# Reshaping a nanobody against a Leuconostoc capsid protein

The target is a capsid protein from Leuconostoc, or possibly one domain of it.

Target sequence: MLDNPDESFLIHQIEVSKSELNDYDTQVYLESETIANVRVDEREVYSGSGSQRQNVANATIYIYAFNQPGRVIDDTWLDAKVTFHGKAYLVKSINTYSQVGVDETYSWELGVI

Its site spans several strands and nearby loops, with a mixture of aromatic and charged side chains. The binder is a nanobody of 116 residues.

Starting sequence: EVKLVESGGGLVQPGGSLRLSCAASGSISNFNIMGWYRQTPGKQRDLVADIDSNGRTYYGDSVKGRFTISRDNTKNTVYLQMNSLKPEDTAVYYCYGLAKNGVQYWGQGTQVTVSS

Predicted starting complex, target first:
């Protein structure tokens, strides 16, 4: 099994509002949820090489299952609004990482812009 | 299988300087982030500084302007240059790495003591 990160790494708190379409196919945000004990890394991420290098995130949010009991993060989180330190971001990618030796989630990595 | 080995700790007078090194057994490009935490007895570890694979740096407020983190990919080593050291910088300094899957790796720690 993979080791859990030290708690001193997981000191951030975010507000998340999931996105959905209303009856008129207009995007609306659901009521926000506060998620504590995560890591927010506000450094830009790029993908590709040379002239095709593209900014794919303005921050990365690391969320670990061990301190998020009952948490499910899936594609319904795409385009969710995340607020951190007064800045608003949109979830554009979700990487889910599995535990070793058991069929359980270890962590989620959110790319936000 | 990744090992992180710190060196460069020691005893220094206030106002002095030390340079910590963290050598990785594999390529440091395999880490999204590498850096340093420090811990004093009875306290939680504090982030001192870290550096990402693109060379972008972060510094804790208490060390900003006095400490400089850098990386040398050819030596698979991350450095922490500590200047203008103060007694409150006394701690065990731990190298850490954050792998792409979010797993943390830690060194064994090196003692830094700032005392007259």
């Amino acid at each position: 099994m993979l080791d859990n990160p030290d708690e001193s790494f997981l000191i951030h708190q975010i507000e998340v509002s999931k996105s959905e379409l209303n009856d008129y196919d207009t995007q609306v945000y659901l009521e926000s949820e506060t998620i504590a004990n995560v890591r927010v890394d506000e450094r830009e991420v790029y993908s590709g090489s040379g002239s095709q290098r593209q900014n794919v995130a303005n921050a990365t949010i690391y969320i670990y299952a061990f301190n998020q009991p009952g948490r499910v993060i899936d594609d319904t989180w795409l385009d969710a609004k995340v607020t951190f330190h007064g800045k608003a971001y949109l979830v554009k990618s979700i990487n889910t990482y599995s535990q070793v030796g058991v069929d359980e989630t270890y962590s989620w990595e959110l790319g936000v812009i | 299988e990744v090992k992180l080995v710190e060196s460069g700790g020691g005893l220094v007078q206030p106002g002095g300087s030390l340079r910590l090194s963290c050598a990785a057994s594999g390529s440091i490009s395999n880490f999204n982030i590498m850096g340093w935490y420090r811990q004093t007895p009875g306290k939680q570890r504090d982030l001192v500084a870290d550096i990402d694979s693109n060379g972008r740096t972060y510094y804790g407020d208490s060390v900003k302007g006095r400490f400089t983190i850098s990386r040398d990919n050819t030596k698979n080593t991350v450095y922490l240059q500590m200047n203008s050291l103060k007694p409150e910088d006394t701690a065990v300094y731990y190298c850490y790495g954050l792998a792409k899957n979010g797993v943390q790796y830690w060194g064994q720690g090196t003692q830094v003591t700032v005392s007259s």

Numbering runs sequentially along each chain, without an antibody scheme. Nothing here is measured: the structures are predictions, and each substitution's effect is inferred from how the modelled interface scores. Every mutant alters the binder, and is made from and compared with the template, the best design so far.

## Contacts of the CDR3 and CDR2 loops

Q: Gly102 in CDR3 makes a backbone hydrogen bond to the target's Tyr64. What follows from changing glycine 102 to alanine?

A: The predicted effect is neutral, and the template stays. Ala102 keeps the bond and rests against Tyr64, but the binder's Asn101 loses a backbone hydrogen bond to target Ser107. Gain and loss may cancel.

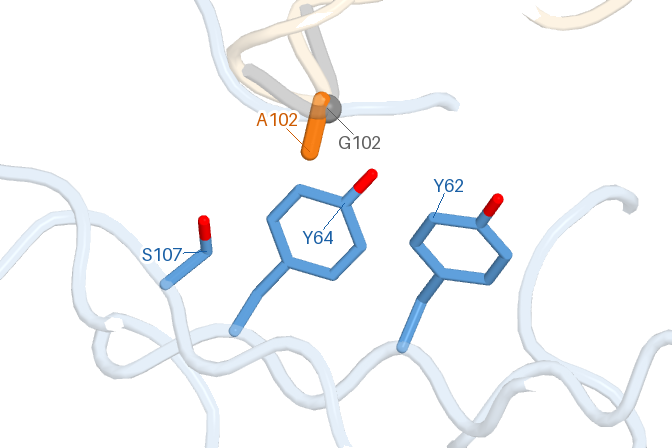
Glycine 102 to alanine, with the old residue gray, the new one orange, and target Tyr62, Tyr64 and Ser107 blue. Here and below, any dashes link polar atoms that lie close in one sampled model; the text follows the consensus of the predictions, so the two can differ.

Q: In CDR2, Asp50 forms salt bridges with target Arg39 and Arg43, Asn54 grazes target Arg53, and Arg56 contacts and hydrogen-bonds to target Arg43 and Glu44. What about aspartate 50 to arginine, asparagine 54 to glutamine and arginine 56 to asparagine?

A: The calculation strongly disfavors this mutant and cannot place it reliably. A positive charge facing two target arginines is a plausible cause, though it is not tested alone.

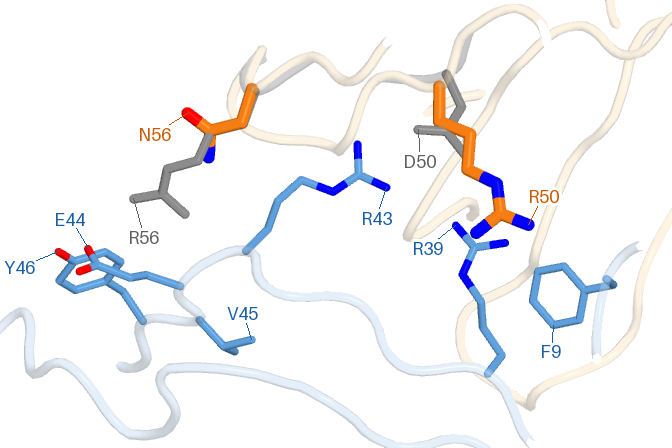
Aspartate 50 to arginine and arginine 56 to asparagine, overlaid on the template's pose near target Arg39, Arg43 and Glu44.

Q: Asn101 lies against target Tyr97, besides bonding to target Ser107. Suppose aspartate 50 to arginine comes with asparagine 101 to serine?

A: The result is far inferior by the score, with no dependable pose. Both mutants carrying Arg50 fare alike, which adds to the suspicion of charge repulsion.

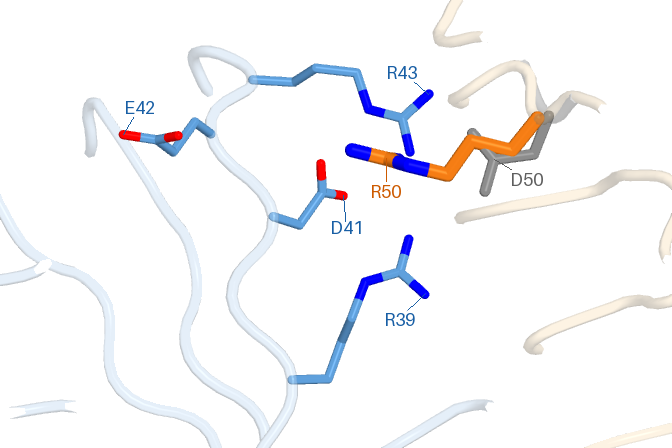
Aspartate 50 to arginine, overlaid on the template's pose near target Arg39, Asp41 and Arg43.

Q: Ile51 and Asp52 brush target Arg43, while Gln104 rests on target Pro5 and Phe9 and hydrogen-bonds to the backbone of target Asp6. How do isoleucine 51 to valine, aspartate 52 to tyrosine and glutamine 104 to glutamate fare?

A: Their predicted effect is strongly negative, and the arrangement becomes uncertain. Glu104 may repel Asp6, or Tyr52 may crowd Arg43.

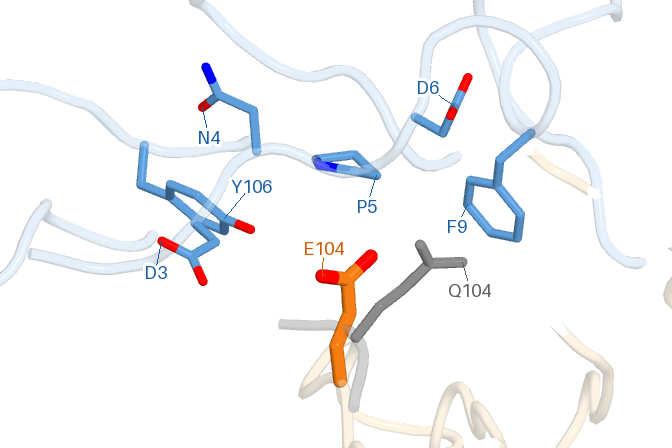
Glutamine 104 to glutamate beside target Pro5, Asp6 and Phe9.

Q: Tyr58 only just reaches target Arg43. What does tyrosine 58 to phenylalanine do?

A: The score hardly moves, so the template stands. Phe58 makes the same faint contact, suggesting that the hydroxyl contributes little.

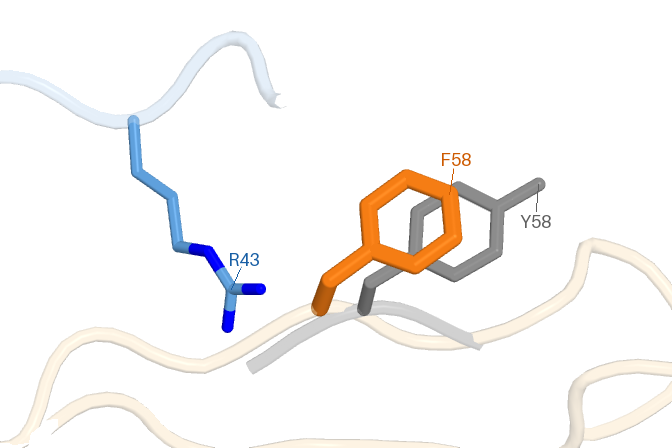
Tyrosine 58 to phenylalanine beside target Arg43.

Q: Asn54 sits at the edge of contact with target Arg53. What comes of asparagine 54 to glutamate?

A: The calculation is indifferent, and the substitution is not kept. Glu54 does form a salt bridge with Arg53, but the cost of taking charges out of water may offset it.

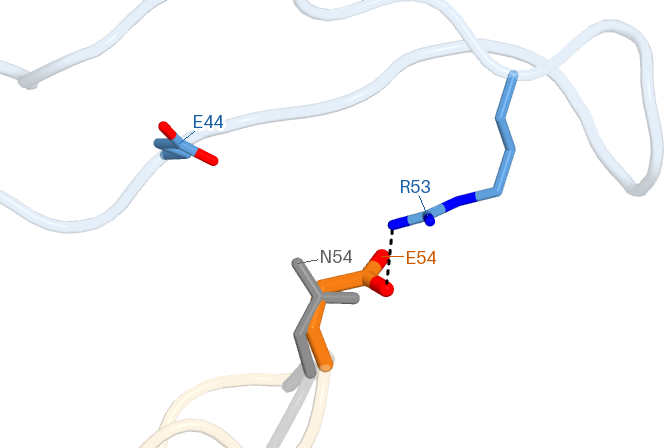
Asparagine 54 to glutamate with target Glu44 and Arg53.

Q: Returning to the ring that skims target Arg43, what about tyrosine 58 to glutamine?

A: This mutant roughly ties with the template, which stays. Gln58 lies more closely against Arg43, while the binder's Arg56 loses its hydrogen bond to the backbone of target Glu44, perhaps an even trade.

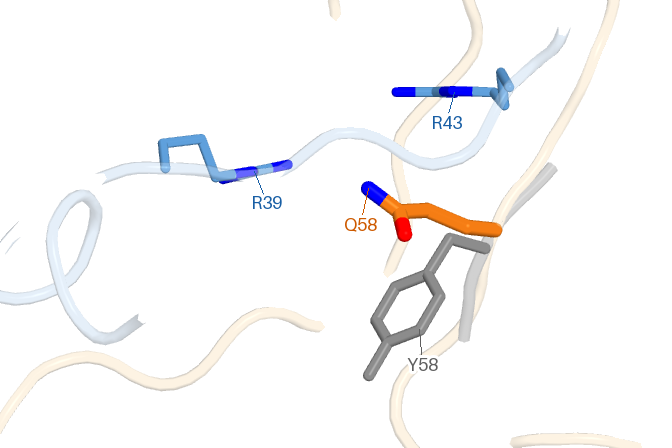
Tyrosine 58 to glutamine with target Arg39 and Arg43.

## Around the target's Phe9, Arg39 and Arg43

Q: Gln104 touches target Pro5, Asp6 and Phe9. What is the effect of glutamine 104 to glycine?

A: It is heavily disfavored, and no trustworthy pose emerges. This lone substitution shows that the position matters, probably because glycine removes the packing and loosens the loop.

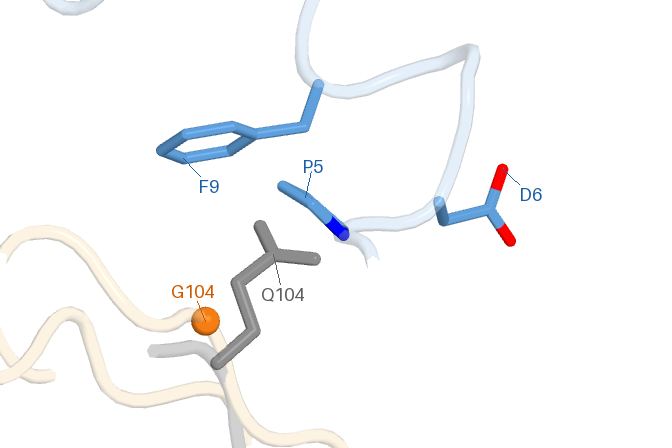
Glutamine 104 to glycine beside target Pro5, Asp6 and Phe9.

Q: Thr57 grazes target Arg43, and Leu98 sits against target Phe9 and Tyr62. How do threonine 57 to alanine and leucine 98 to tryptophan fare?

A: The pair is inferior by the score. Ala57 still grazes Arg43, and Trp98 keeps both partners while adding target Arg39. In the binder's framework, Tyr37 and Tyr96 now reach Phe9, and Arg45 forms a salt bridge with target Asp6. These gains do not explain the decline: more contacts need not mean a better design.

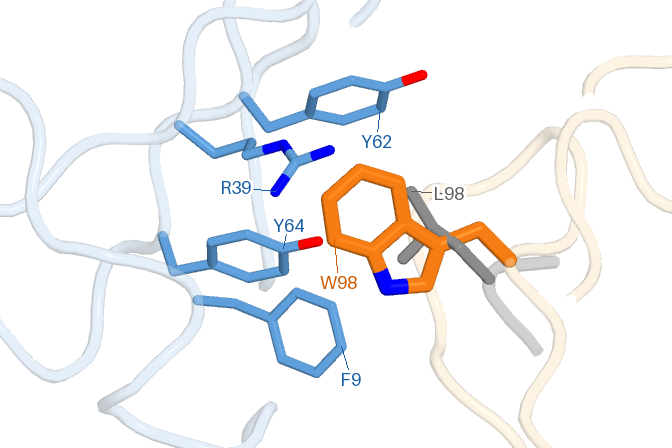
Leucine 98 to tryptophan among target Phe9, Arg39, Tyr62 and Tyr64.

Q: Asp50 pairs with target Arg39 and Arg43, and Thr57 and Tyr58 skim the latter. What follows from aspartate 50 to asparagine, threonine 57 to proline and tyrosine 58 to arginine?

A: The predicted effect is large and negative, leaving the pose unresolved. Lost salt bridges, a backbone strained by proline and added positive charge could each contribute.

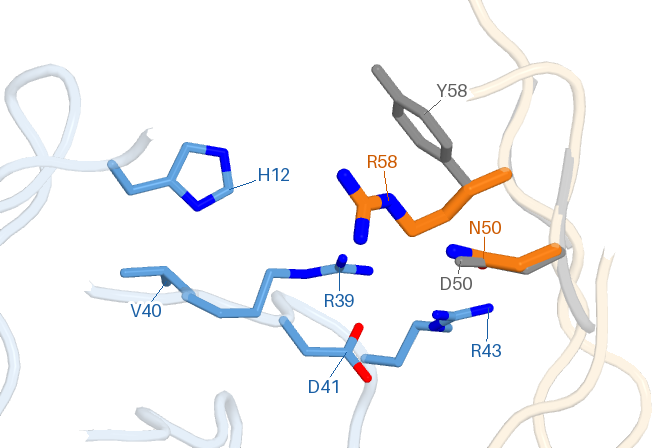
Aspartate 50 to asparagine and tyrosine 58 to arginine, overlaid on the template's pose near target Arg39 and Arg43.

Q: Ile33 in CDR1 lightly touches target Asp41 and Arg43, Tyr58 skims that arginine, and Gly102 bonds to target Tyr64. What about isoleucine 33 to leucine, tyrosine 58 to phenylalanine and glycine 102 to alanine?

A: The calculation favors this mutant, and all three substitutions enter the template. Leu33 adds a light touch on target Arg39, Phe58 still skims Arg43, and Ala102 settles against Tyr64, again with loss of the bond from Asn101 to target Ser107. Since Phe58 and Ala102 are each neutral alone, the gain likely comes from Leu33 or from the combination.

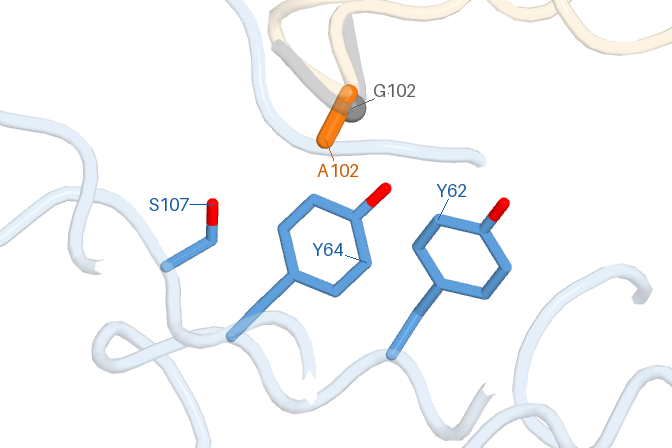
Glycine 102 to alanine with target Tyr62, Tyr64 and Ser107.

Q: Leu33 now borders target Arg39, Asp41 and Arg43, and Ile51 brushes the last of these. How do leucine 33 to lysine and isoleucine 51 to tyrosine compare?

A: They prove far inferior by the score, and the binder has no reliable placement. Lysine may be repelled by the arginines, or the bulky tyrosine may disturb CDR2.

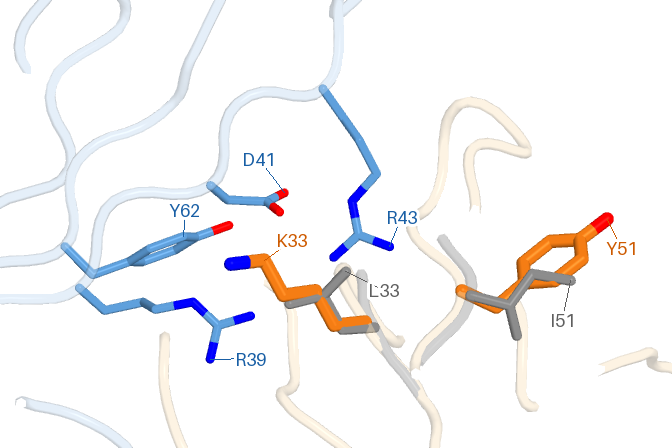
Leucine 33 to lysine and isoleucine 51 to tyrosine, overlaid on the template's pose near target Arg39, Asp41 and Arg43.

Q: Leu33 and Asp50 both face target Arg39 and Arg43, while Asn101 grazes target Tyr97, Tyr106 and Ser107. What comes of leucine 33 to glutamine, aspartate 50 to serine and asparagine 101 to proline?

A: This mutant is sharply disfavored, and its contacts cannot be trusted. Losing the Asp50 salt bridges is again a candidate, although proline could also distort CDR3.

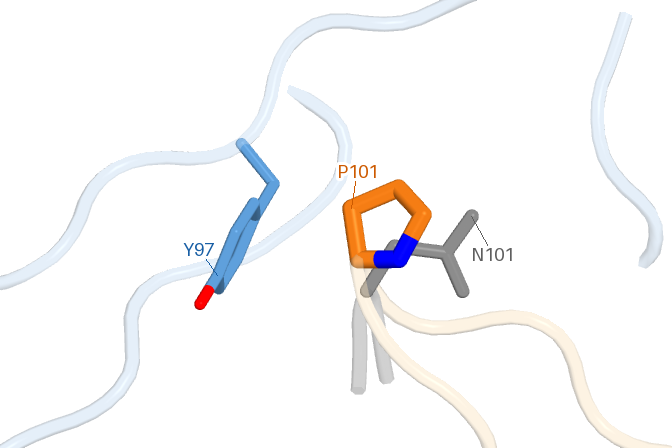
Asparagine 101 to proline, overlaid on the template's pose near target Tyr97.

## The target's Pro5 loop and its charged patch

Q: Asn54 has no consistent partner in this template, and Gln104 still meets target Pro5, Asp6 and Phe9. What do asparagine 54 to aspartate and glutamine 104 to leucine do?

A: The predicted effect is positive, and both are carried forward. Asp54 forms a salt bridge with target Arg53. Leu104 keeps Pro5 and Phe9 but gives up the hydrogen bond to Asp6, which also loses contact with the binder's Trp106. Leucine suits those nonpolar rings, and the earlier Glu54 bridge is neutral, so Leu104 may matter more, but neither substitution is isolated.

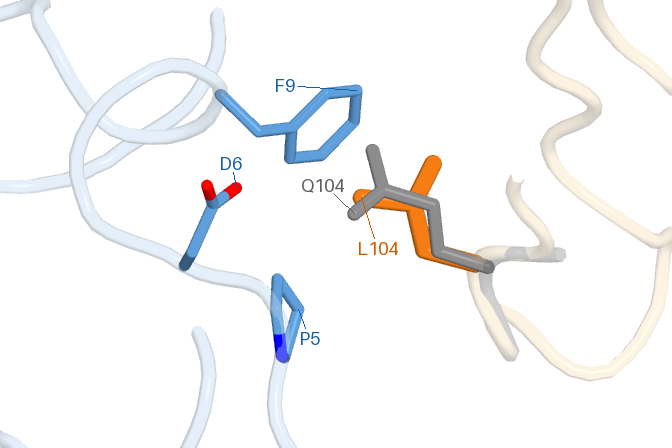
Glutamine 104 to leucine beside target Pro5, Asp6 and Phe9.

Q: Arg56 now lies against target Arg43 and Tyr46, makes a backbone hydrogen bond to the former, pairs with target Glu44 and sits near target Arg53. Lys100 makes a backbone hydrogen bond to target Tyr97. What about arginine 56 to tyrosine with lysine 100 to asparagine?

A: The calculation disfavors the pair. Tyr56 retains only the Arg43 contacts, and Asn100 scarcely reaches Tyr97. Losing either the Glu44 interaction or the Tyr97 bond could be responsible.

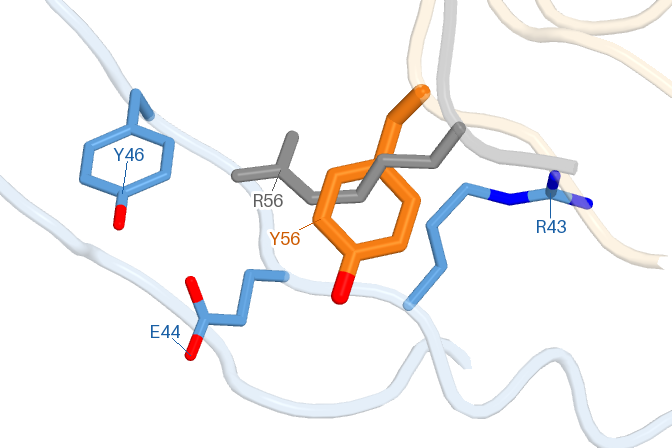
Arginine 56 to tyrosine with target Arg43, Glu44 and Tyr46.

Q: Asp50 bridges target Arg39 and Arg43, Thr57 skims the latter, and Asn101 brushes target Tyr97 and Tyr106. What follows from aspartate 50 to glutamate, threonine 57 to aspartate and asparagine 101 to serine?

A: By the score this mutant is greatly inferior, and its pose is uncertain. Glutamate keeps the charge, so side-chain length may matter at 50, though either companion substitution could be to blame.

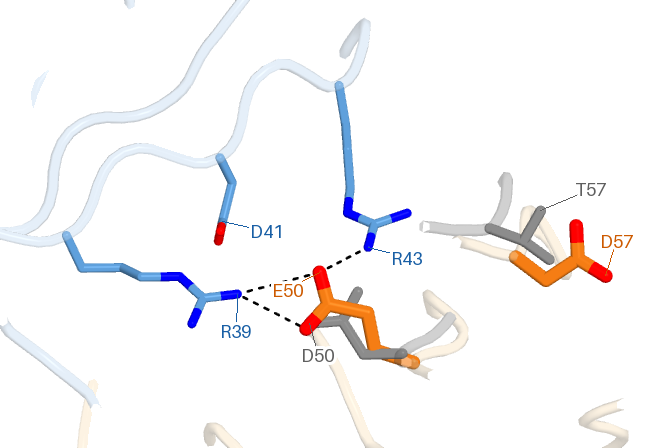
Aspartate 50 to glutamate and threonine 57 to aspartate near target Arg39, Asp41 and Arg43.

Q: Leu33 now rests on target Asp41, and Lys100 bonds to target Tyr97. How do leucine 33 to asparagine and lysine 100 to arginine fare?

A: Their predicted effect is severely negative, with no convincing pose. Arginine preserves the charge at 100, so suspicion falls on lost nonpolar packing at 33, without proof.

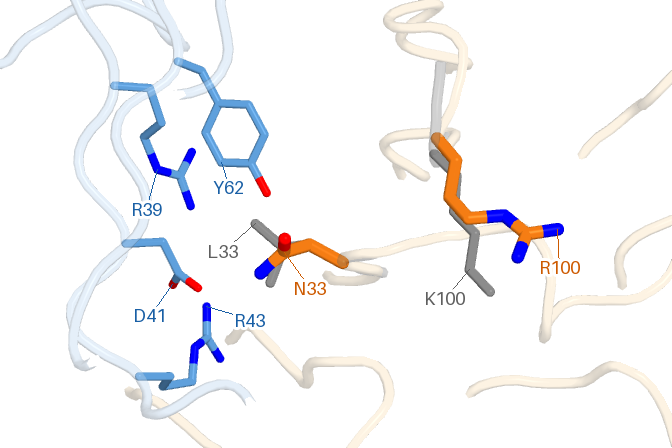
Leucine 33 to asparagine and lysine 100 to arginine, overlaid on the template's pose near target Arg39, Asp41, Arg43 and Tyr62.

Q: Arg56 still contacts target Arg43 and Tyr46 and forms a salt bridge with target Glu44, close to target Arg53. What does arginine 56 to glutamine do?

A: It is favored by the calculation and joins the template. Gln56 keeps the Arg43 contacts, loses Tyr46 and trades the salt bridge for a hydrogen bond to the backbone of Glu44. It probably relieves repulsion from Arg53 while, unlike tyrosine, still engaging Glu44.

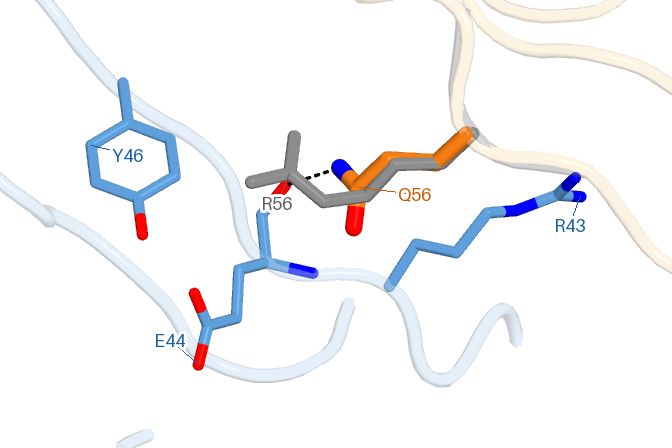
Arginine 56 to glutamine with target Arg43, Glu44 and Tyr46.

## The whole interface

This last mutant is the best design, far superior to the start by the score and with a confidently predicted interface. Its new residues are Leu33, Asp54, Gln56, Phe58, Ala102 and Leu104.

Final sequence: EVKLVESGGGLVQPGGSLRLSCAASGSISNFNLMGWYRQTPGKQRDLVADIDSDGQTFYGDSVKGRFTISRDNTKNTVYLQMNSLKPEDTAVYYCYGLAKNAVLYWGQGTQVTVSS

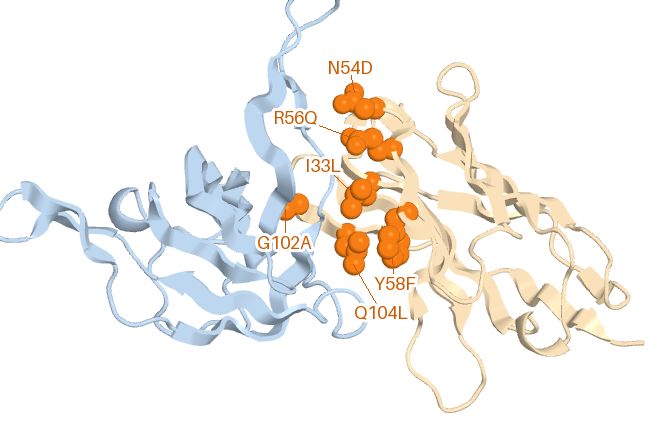
The final complex, with the target pale blue, the binder pale orange and the side chains that differ from the start as orange spheres.

Against the target's arginines, the predictions favor an acidic CDR2: Asp50 pairing with target Arg39 and Arg43, Asp54 facing target Arg53, and a neutral, hydrogen-bonding glutamine at 56. Position 58 is tolerant. Against the target's nonpolar patch they favor aliphatic side chains in CDR3: Leu98 on target Phe9 and Tyr62, Ala102 on target Tyr64, and Leu104 on target Pro5 and Phe9. The unchanged Val103 rests on target Leu2 and Tyr106, and Lys100 keeps its backbone bond to target Tyr97.

The clearest thing to avoid is glycine at 104. Mutants that replace Asp50, put a polar or charged residue at 33, or carry Trp98 or Glu104 are also disfavored, though always in company with other substitutions. The predictions therefore favor keeping aspartate at 50 and leucine at 33, 98 and 104.